# Mutations at the interface of a minibinder with a bacterial sulfurtransferase

The target was a sulfurtransferase from Halalkalibacter akibai, possibly a single domain of the protein. Its site was largely helical, combining exposed hydrophobic side chains with several lysines and arginines and two loop aspartates.

Target sequence: MPVNGINYFDLESDQLRKEVVLVDVRDYNGATKLPVEGVIHLPFAYIKRHFREIKSKEVVLVVSDPILLNLSVRFLRRKGFHVIGCYRPDHLVIQESEVKQVKA

Starting 86-residue binder: LLKLIVRIFLYVFRKALKKAFGGGASDEFIEDAEMMEMLQDARLLFEAYEAAKSEEQRRQYEKYMDAFMEEFLDVLEERDKERKKQ

Computed backbone of the complex, before any changes:
């Protein structure tokens, strides 16, 4: 079952309040291939040891897929974070490529 | 190594179910919506792992499984402590 209360942001068009921290939970390879500026990078594999580095209770997650989203939201909410939404940079890139490939 | 991770996932799942039934308690574990959601996350993660099409993707899911298991065991331990206090 997917988590509830999650808004999907487009960081190119949406503005986040200053209190909101962007936390990138993707692994190193994914984050390196499609970097997102202004994030605290805490891969889900290490988040249990490092979540205290997040200095705000209001969080937007950068994720690669819905499984990672569900895992990360449940973890952070259990630790008292308010996870407002997410951003999926890979999804936007894949959509554009798939459209071009279909026309080709 | 992959088979070991899968066996640990299934073992923890079976242990959680045996604890729910073998303790003679009500269906509190089954009625725990958060625990049931975590069990479904475990199933979906395992299915994604099995469906992985590259070594890189498979290793990524292995890392997610490890981190998920550590948190899942903590949640189980917290639930067990709450039951013993009742």
């Amino acid at each position: 079952m997917p988590v509830n209360g999650i808004n999907y942001f487009d960081l190119e068009s949406d503005q986040l309040r200053k209190e909101v921290v962007l936390v990138d939970v993707r692994d190193y390879n994914g984050a390196t291939k499609l970097p997102v500026e202004g994030v605290i990078h805490l891969p889900f594999a290490y988040i249990k040891r490092h979540f205290r580095e997040i200095k705000s209770k209001e969080v937007v997650l950068v994720v690669s897929d819905p499984i990672l989203l569900n895992l990360s939201v449940r973890f952070l909410r259990r630790k008292g974070f308010h996870v407002i939404g997410c951003y999926r940079p890979d999804h936007l890139v894949i959509q554009e490529s798939e459209v071009k490939q279909v026309k080709a | 190594l992959l088979k070991l991770i899968v066996r640990i996932f299934l073992y923890v799942f079976r242990k959680a179910l045996k604890k729910a039934f073998g303790g003679g308690a009500s269906d509190e574990f089954i009625e725990d919506a958060e625990m049931m959601e975590m069990l479904q996350d475990a199933r979906l993660l395992f299915e994604a792992y099995e469906a992985a099409k590259s070594e890189e993707q498979r290793r990524q899911y292995e890392k997610y499984m490890d981190a998920f298991m550590e948190e899942f065991l903590d949640v189980l331990e917290e639930r067990d402590k709450e039951r013993k206090k009742q």

All structures and binding effects described here were computed, not measured. Each design mutated the parent sequence, meaning the best binder up to that point, and was compared with it.

## Design 1

After mutation of methionine 38 to tyrosine, alanine 48 to methionine and valine 75 to glutamate, predicted binding was worse than that of the parent sequence. Tyr38 still lay against target Arg78 and added a hydrogen bond, but Glu75 lost valine's contact with that arginine, and Met48 found no steady partner. Binder Glu71 also lost its salt bridges to target Lys48 and Arg78.

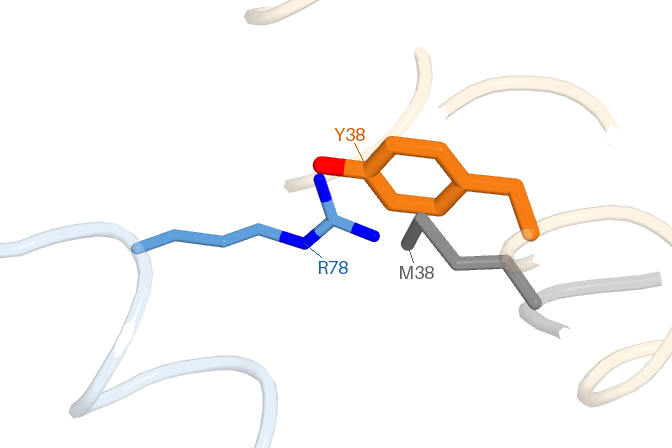
Methionine 38 to tyrosine beside target Arg78, with the old side chain gray, the new one orange and the target residue blue. These views use one predicted model apiece and draw its polar contacts as dashes; the discussion ignores those that don't recur across predictions.

## Design 2

The variant with glutamate 37 to arginine and glutamate 71 to proline was predicted to perform worse than the parent sequence. Arg37 replaced a salt bridge to target Arg74 with a pairing of like charges. Pro71 still touched target Phe75 but gave up salt bridges to Lys48, Arg78 and Lys79, and may have distorted the binder's third helix.

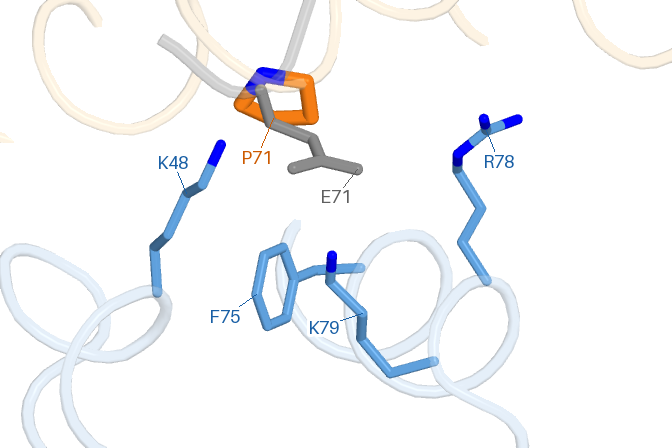
Glutamate 71 to proline, with target Lys48, Phe75, Arg78 and Lys79.

## Design 3

With leucine 45 to lysine, alanine 67 to glycine and phenylalanine 68 to isoleucine, modelled binding was far weaker than in the parent sequence. The variant could not be placed reliably on the target. Binder Leu45 and Phe68 had both rested on target Leu71, and binder Ala67 on target Phe44 and Ala45, so disrupted hydrophobic packing was a plausible cause.

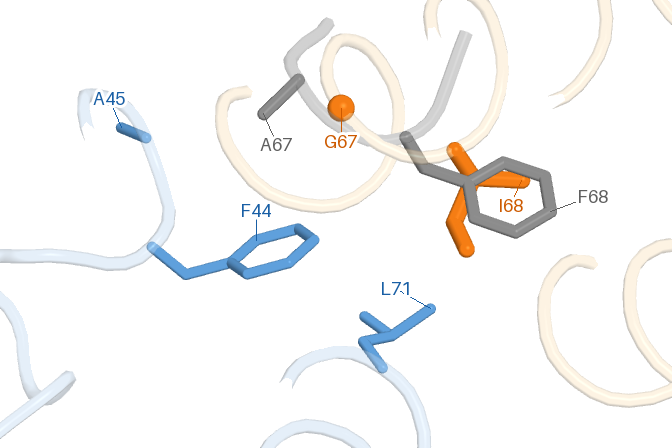
Alanine 67 to glycine and phenylalanine 68 to isoleucine, overlaid on the parent's pose, with target Phe44, Ala45 and Leu71.

## Design 4

Mutating methionine 38 to glutamine and phenylalanine 68 to methionine was predicted to be detrimental to binding. Met68 preserved the contact with target Leu71, whereas the more polar Gln38 no longer lay against target Arg78. The salt bridge from binder Glu71 to target Lys48 also disappeared.

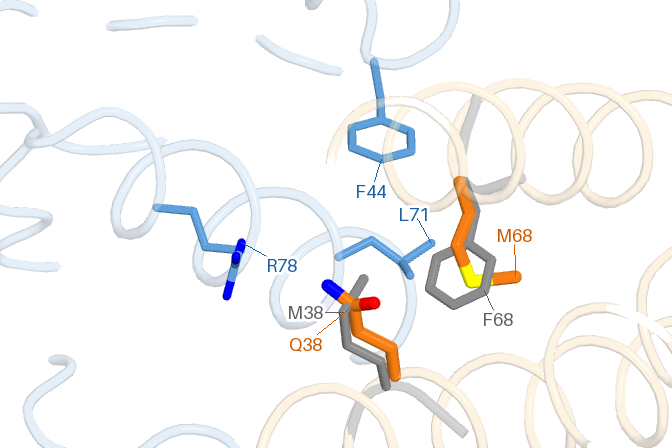
Phenylalanine 68 to methionine and methionine 38 to glutamine, with target Phe44, Leu71 and Arg78.

## Design 5

Following glutamate 34 to lysine, glutamate 56 to aspartate and tyrosine 64 to phenylalanine, computed binding was worse than that of the parent sequence, still the starting binder. Charge reversal at position 34 removed a salt bridge to target Arg78. The shorter Asp56 lost a hydrogen bond to target Asn29, and Phe64 kept contact with target Leu68 but not Phe44.

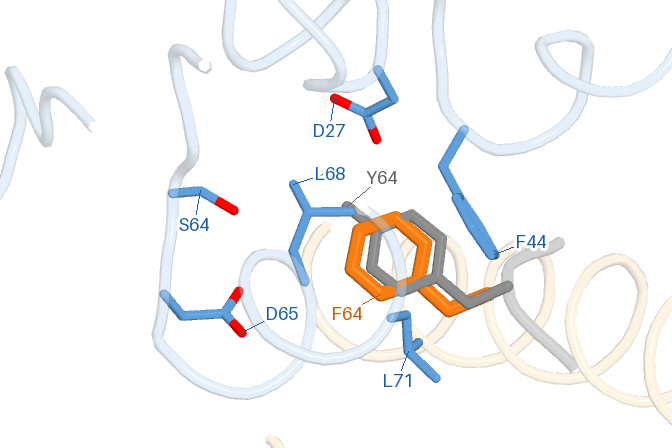
Tyrosine 64 to phenylalanine, with target residues including Phe44, Asp65 and Leu68.

## Design 6

The variant with glutamine 60 to lysine, lysine 63 to arginine and glutamate 71 to isoleucine was predicted to outperform the parent sequence, and replaced it. Lys60 and Arg63 formed salt bridges to target Asp65 and Asp27, respectively, where their predecessors had made only packing contacts. Ile71 gave up glutamate's salt bridges and settled against target Phe44, Lys48 and Phe75, surroundings that plausibly suited a nonpolar side chain. The individual contributions were not separated.

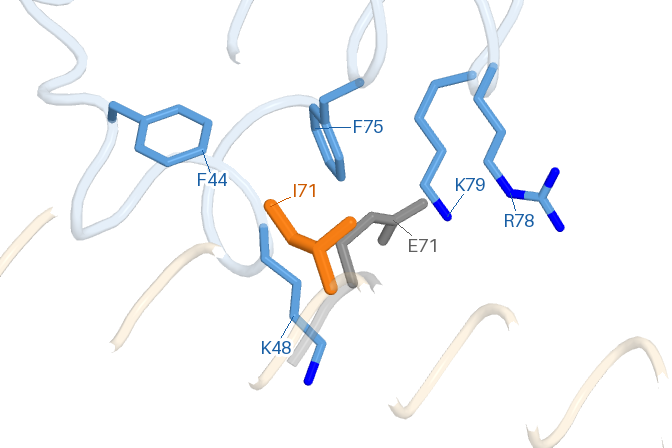
Glutamate 71 to isoleucine, with target Phe44, Lys48, Phe75, Arg78 and Lys79.

## Design 7

With glutamine 40 to asparagine, arginine 79 to lysine and aspartate 80 to glutamate, modelled binding was about as strong as in the parent sequence, which was retained. These conservative mutations changed little locally: Asn40 still grazed target Met1, Lys79 kept a positive charge near target Arg78, and position 80 still had no steady partner.

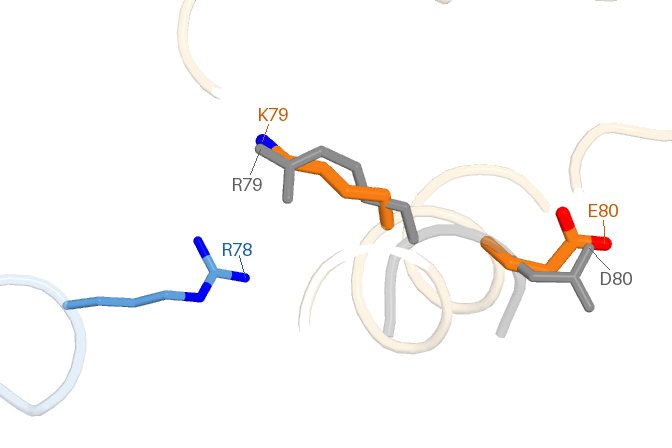
Arginine 79 to lysine and aspartate 80 to glutamate, with target Arg78.

## Design 8

Mutating alanine 67 to glycine was predicted to benefit binding, and the mutation was carried forward. Removing the methyl group reduced contact with target Phe44 and Ala45. However, binder Gln40 gained a hydrogen bond to the target Met1 backbone, binder Tyr64 gained one to target Ser64, and binder Arg63 came to rest against target Asp27. The smaller residue may have let the helices seat more favorably.

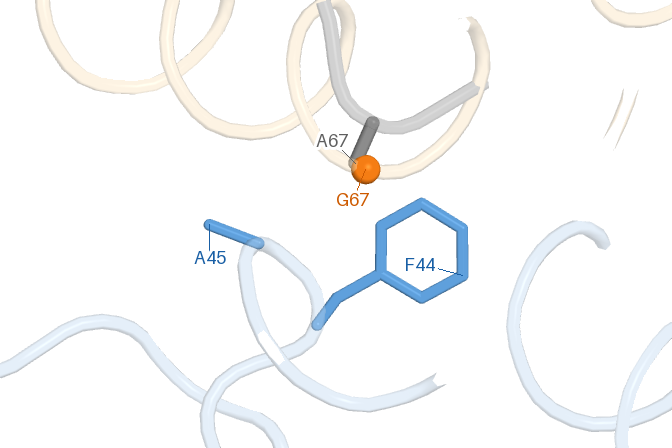
Alanine 67 to glycine, with target Phe44 and Ala45.

## Design 9

After leucine 44 to histidine and glycine 67 to leucine, predicted binding was far worse than that of the parent sequence. His44 reached target Met1 and Leu67 met target Phe44, but binder Glu37 and Gln40 lost contacts with Met1, as did binder Asp41 with target Leu71. Bulk at position 67 may have displaced the binder, although the histidine could also have contributed.

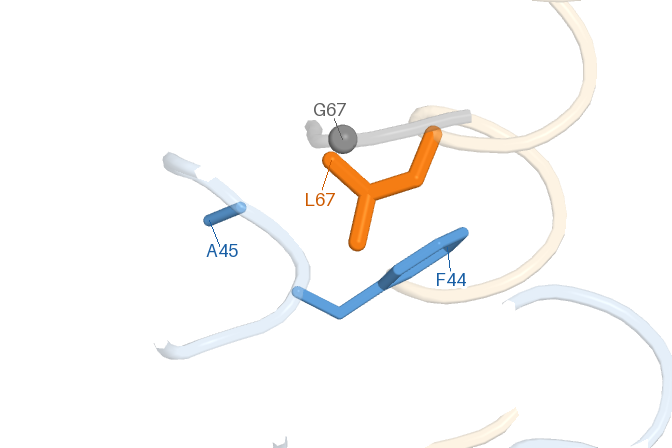
Glycine 67 to leucine, with target Phe44 and Ala45.

## Design 10

The variant with glutamate 34 to tyrosine, arginine 63 to isoleucine and tyrosine 64 to arginine was predicted to perform worse than the parent sequence. Tyr34 traded a salt bridge for packing against target Arg74 and Arg78 and a backbone hydrogen bond. Ile63 lost the salt bridge to target Asp27. Arg64 took over target Asp65 from binder Lys60 but lacked tyrosine's contacts with target Ile67 and Leu71.

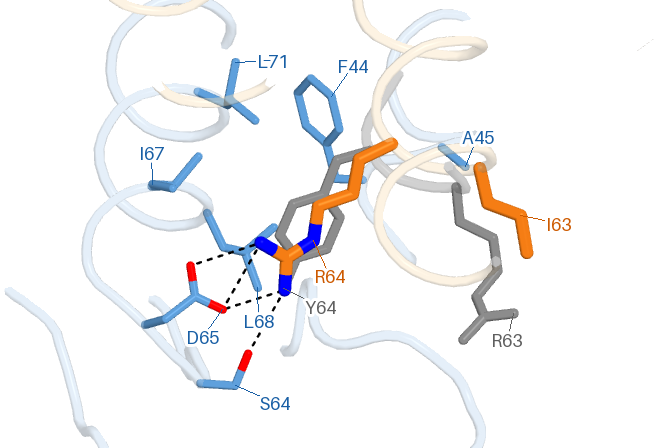
Tyrosine 64 to arginine and arginine 63 to isoleucine, with target residues including Ala45, Ser64, Asp65 and Leu68.

## Design 11

With leucine 44 to isoleucine and glutamate 56 to aspartate, computed binding was roughly as strong as in the parent sequence, and neither mutation was kept. Ile44 made fuller contact with target Ile67, while Asp56 lost the salt bridge to target Lys33. The effects may have cancelled, or both may have been small.

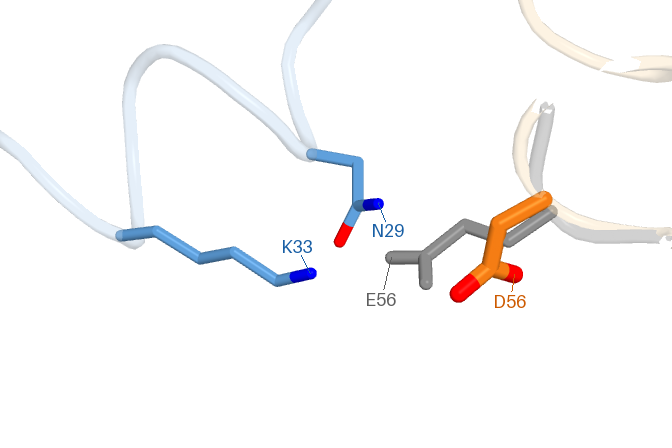
Glutamate 56 to aspartate, with target Asn29 and Lys33.

## Design 12

Together, alanine 33 to proline, glutamate 34 to tryptophan and alanine 48 to aspartate were predicted to benefit binding, and all entered the parent sequence. In place of a salt bridge, Trp34 lay against target Arg74 and Arg78 and hydrogen-bonded to the Arg74 backbone. Aromatic rings often pair well with arginine, although similar contacts from tyrosine had not sufficed in design 10. Asp48 met target Ile67, binder Met38 gained contacts with target Leu71 and Arg74, and Pro33 had no steady partner.

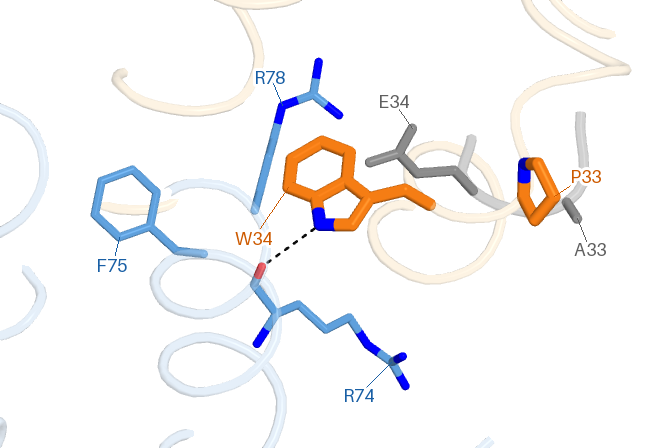
Glutamate 34 to tryptophan and alanine 33 to proline, with target Arg74, Phe75 and Arg78.

## Design 13

After alanine 20 to valine and aspartate 66 to glutamate, predicted binding was better than that of the parent sequence, and both mutations were kept. Position 20, in the first helix, stayed off the interface, and position 66 still only brushed target Ala45. Binder Asp41 gained packing against target Asn70, but the mutated residues' own contacts did not explain the improvement.

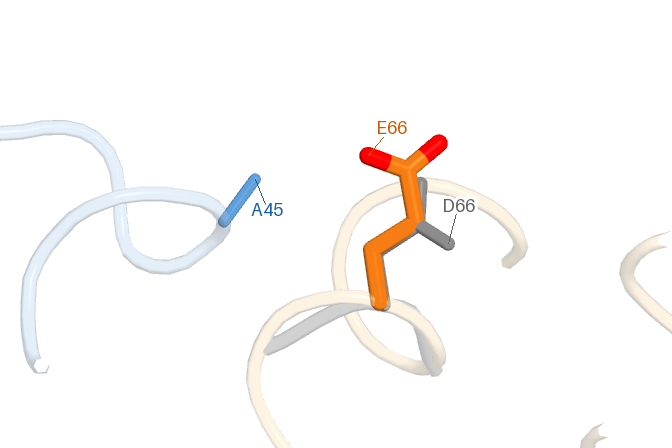
Aspartate 66 to glutamate, with target Ala45.

## Design 14

The variant with aspartate 41 to phenylalanine, leucine 45 to aspartate and glutamate 78 to glutamine was predicted to perform far worse than the parent sequence. No dependable model of the complex emerged. Asp41 had supplied a hydrogen bond to target Asn70 and a salt bridge to Arg74, neither possible for a phenylalanine side chain, and Asp45 put a charge where leucine had met target Ile67. Binder Glu78 had been peripheral.

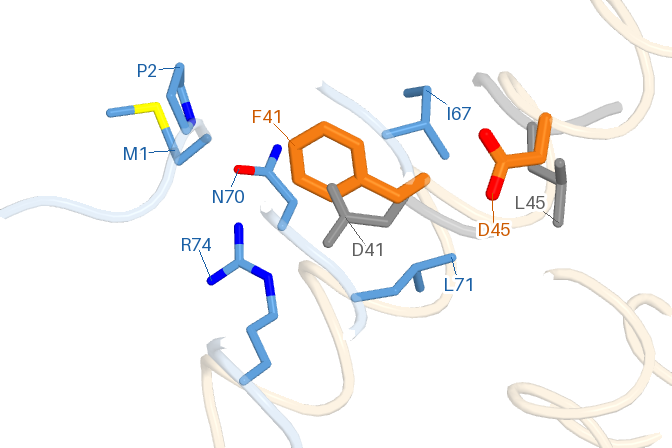
Aspartate 41 to phenylalanine and leucine 45 to aspartate, overlaid on the parent's pose, with target residues including Ile67, Asn70 and Arg74.

## Design 15

With glutamate 37 to methionine, lysine 60 to leucine and arginine 79 to leucine, modelled binding was far weaker than in the parent sequence. Met37 still touched target Met1 and Arg74, but without glutamate's hydrogen bond and salt bridge, and Leu60 could not pair with target Asp65. Removing a like charge near target Arg78 and restoring the salt bridge from binder Arg63 to target Asp27 apparently did not compensate.

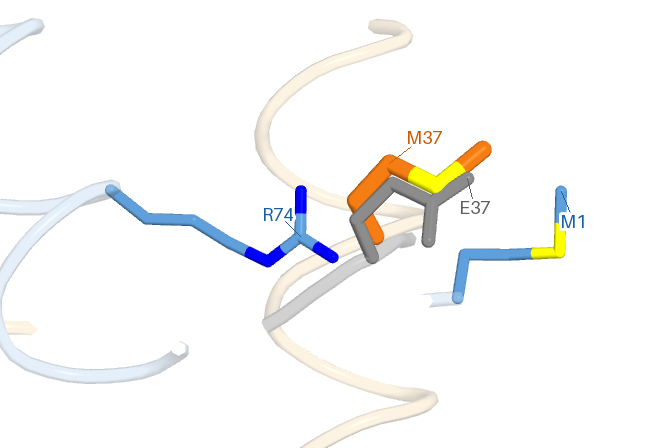
Glutamate 37 to methionine, with target Met1 and Arg74.

## Design 16

Mutating glutamate 37 to methionine, methionine 38 to aspartate and aspartate 48 to glutamate was predicted to be highly detrimental to binding. Position 37 again lost its polar contacts. Asp38 formed a salt bridge to target Arg78 but gave up packing against Leu71 and Arg74. Glu48 stayed against target Ile67, while binder Leu45 lost that contact.

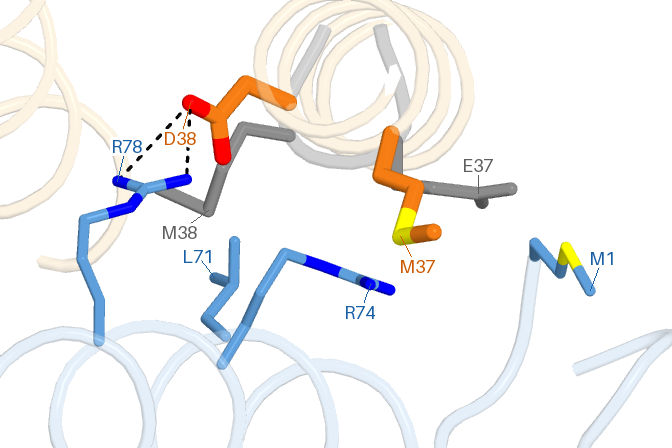
Glutamate 37 to methionine and methionine 38 to aspartate, with target Met1, Leu71, Arg74 and Arg78.

## Design 17

After glutamate 37 to aspartate, leucine 45 to glutamate and glutamate 66 to arginine, computed binding was far worse than that of the parent sequence. The binder's placement was too uncertain to assign contacts. Asp37 may have been too short to engage target Met1 and Arg74, and Glu45 probably suited target Ile67 poorly.

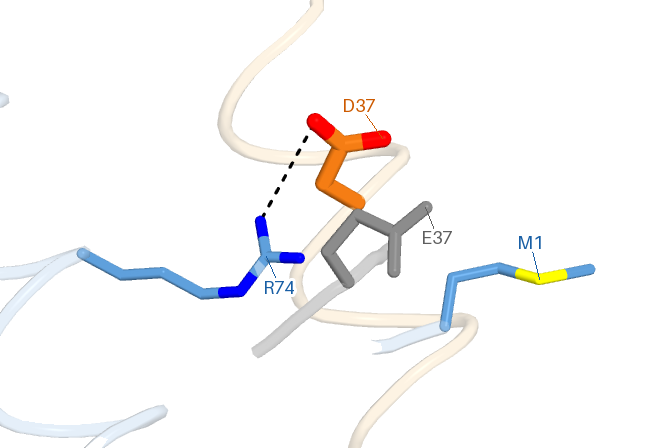
Glutamate 37 to aspartate, overlaid on the parent's pose, with target Met1 and Arg74.

## Final sequence and preferences of the site

Design 13 was the best overall, combining its mutations with those of designs 6, 8 and 12. Its interface was modelled with confidence, and its predicted binding was far better than that of the starting binder.

Final sequence: LLKLIVRIFLYVFRKALKKVFGGGASDEFIEDPWMMEMLQDARLLFEDYEAAKSEEQRRKYERYMEGFMEIFLDVLEERDKERKKQ

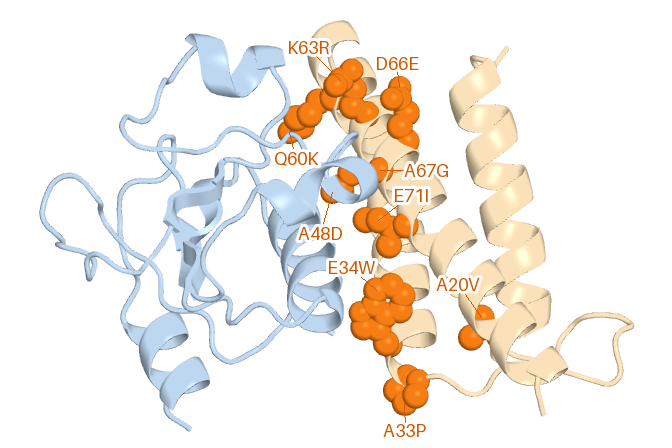
The final complex, with the target pale blue, the binder pale orange and side chains differing from the start as orange spheres.

On the binder's second helix, the predictions favored acidic Glu37 and Asp41 around target Arg74, flanked by packing from binder Trp34 and Met38, with hydrophobic Leu45 against target Ile67. On the third helix, they favored Lys60 and the hydrogen-bonding aromatic Tyr64 near target Asp65, a minimal residue at position 67, and nonpolar Ile71 against target Phe44 and Phe75. Binder Glu56, Glu70 and Asp74 added salt bridges to target Lys33, Arg49 and Lys48, respectively.

The predictions disfavored binders with a charge at position 45, bulk at 67, proline at 71, or a replacement for Glu37, Met38, Asp41 or Tyr64. Only alanine 67 to glycine was tested alone, so the other preferences were inferred from combined mutations and modelled contacts.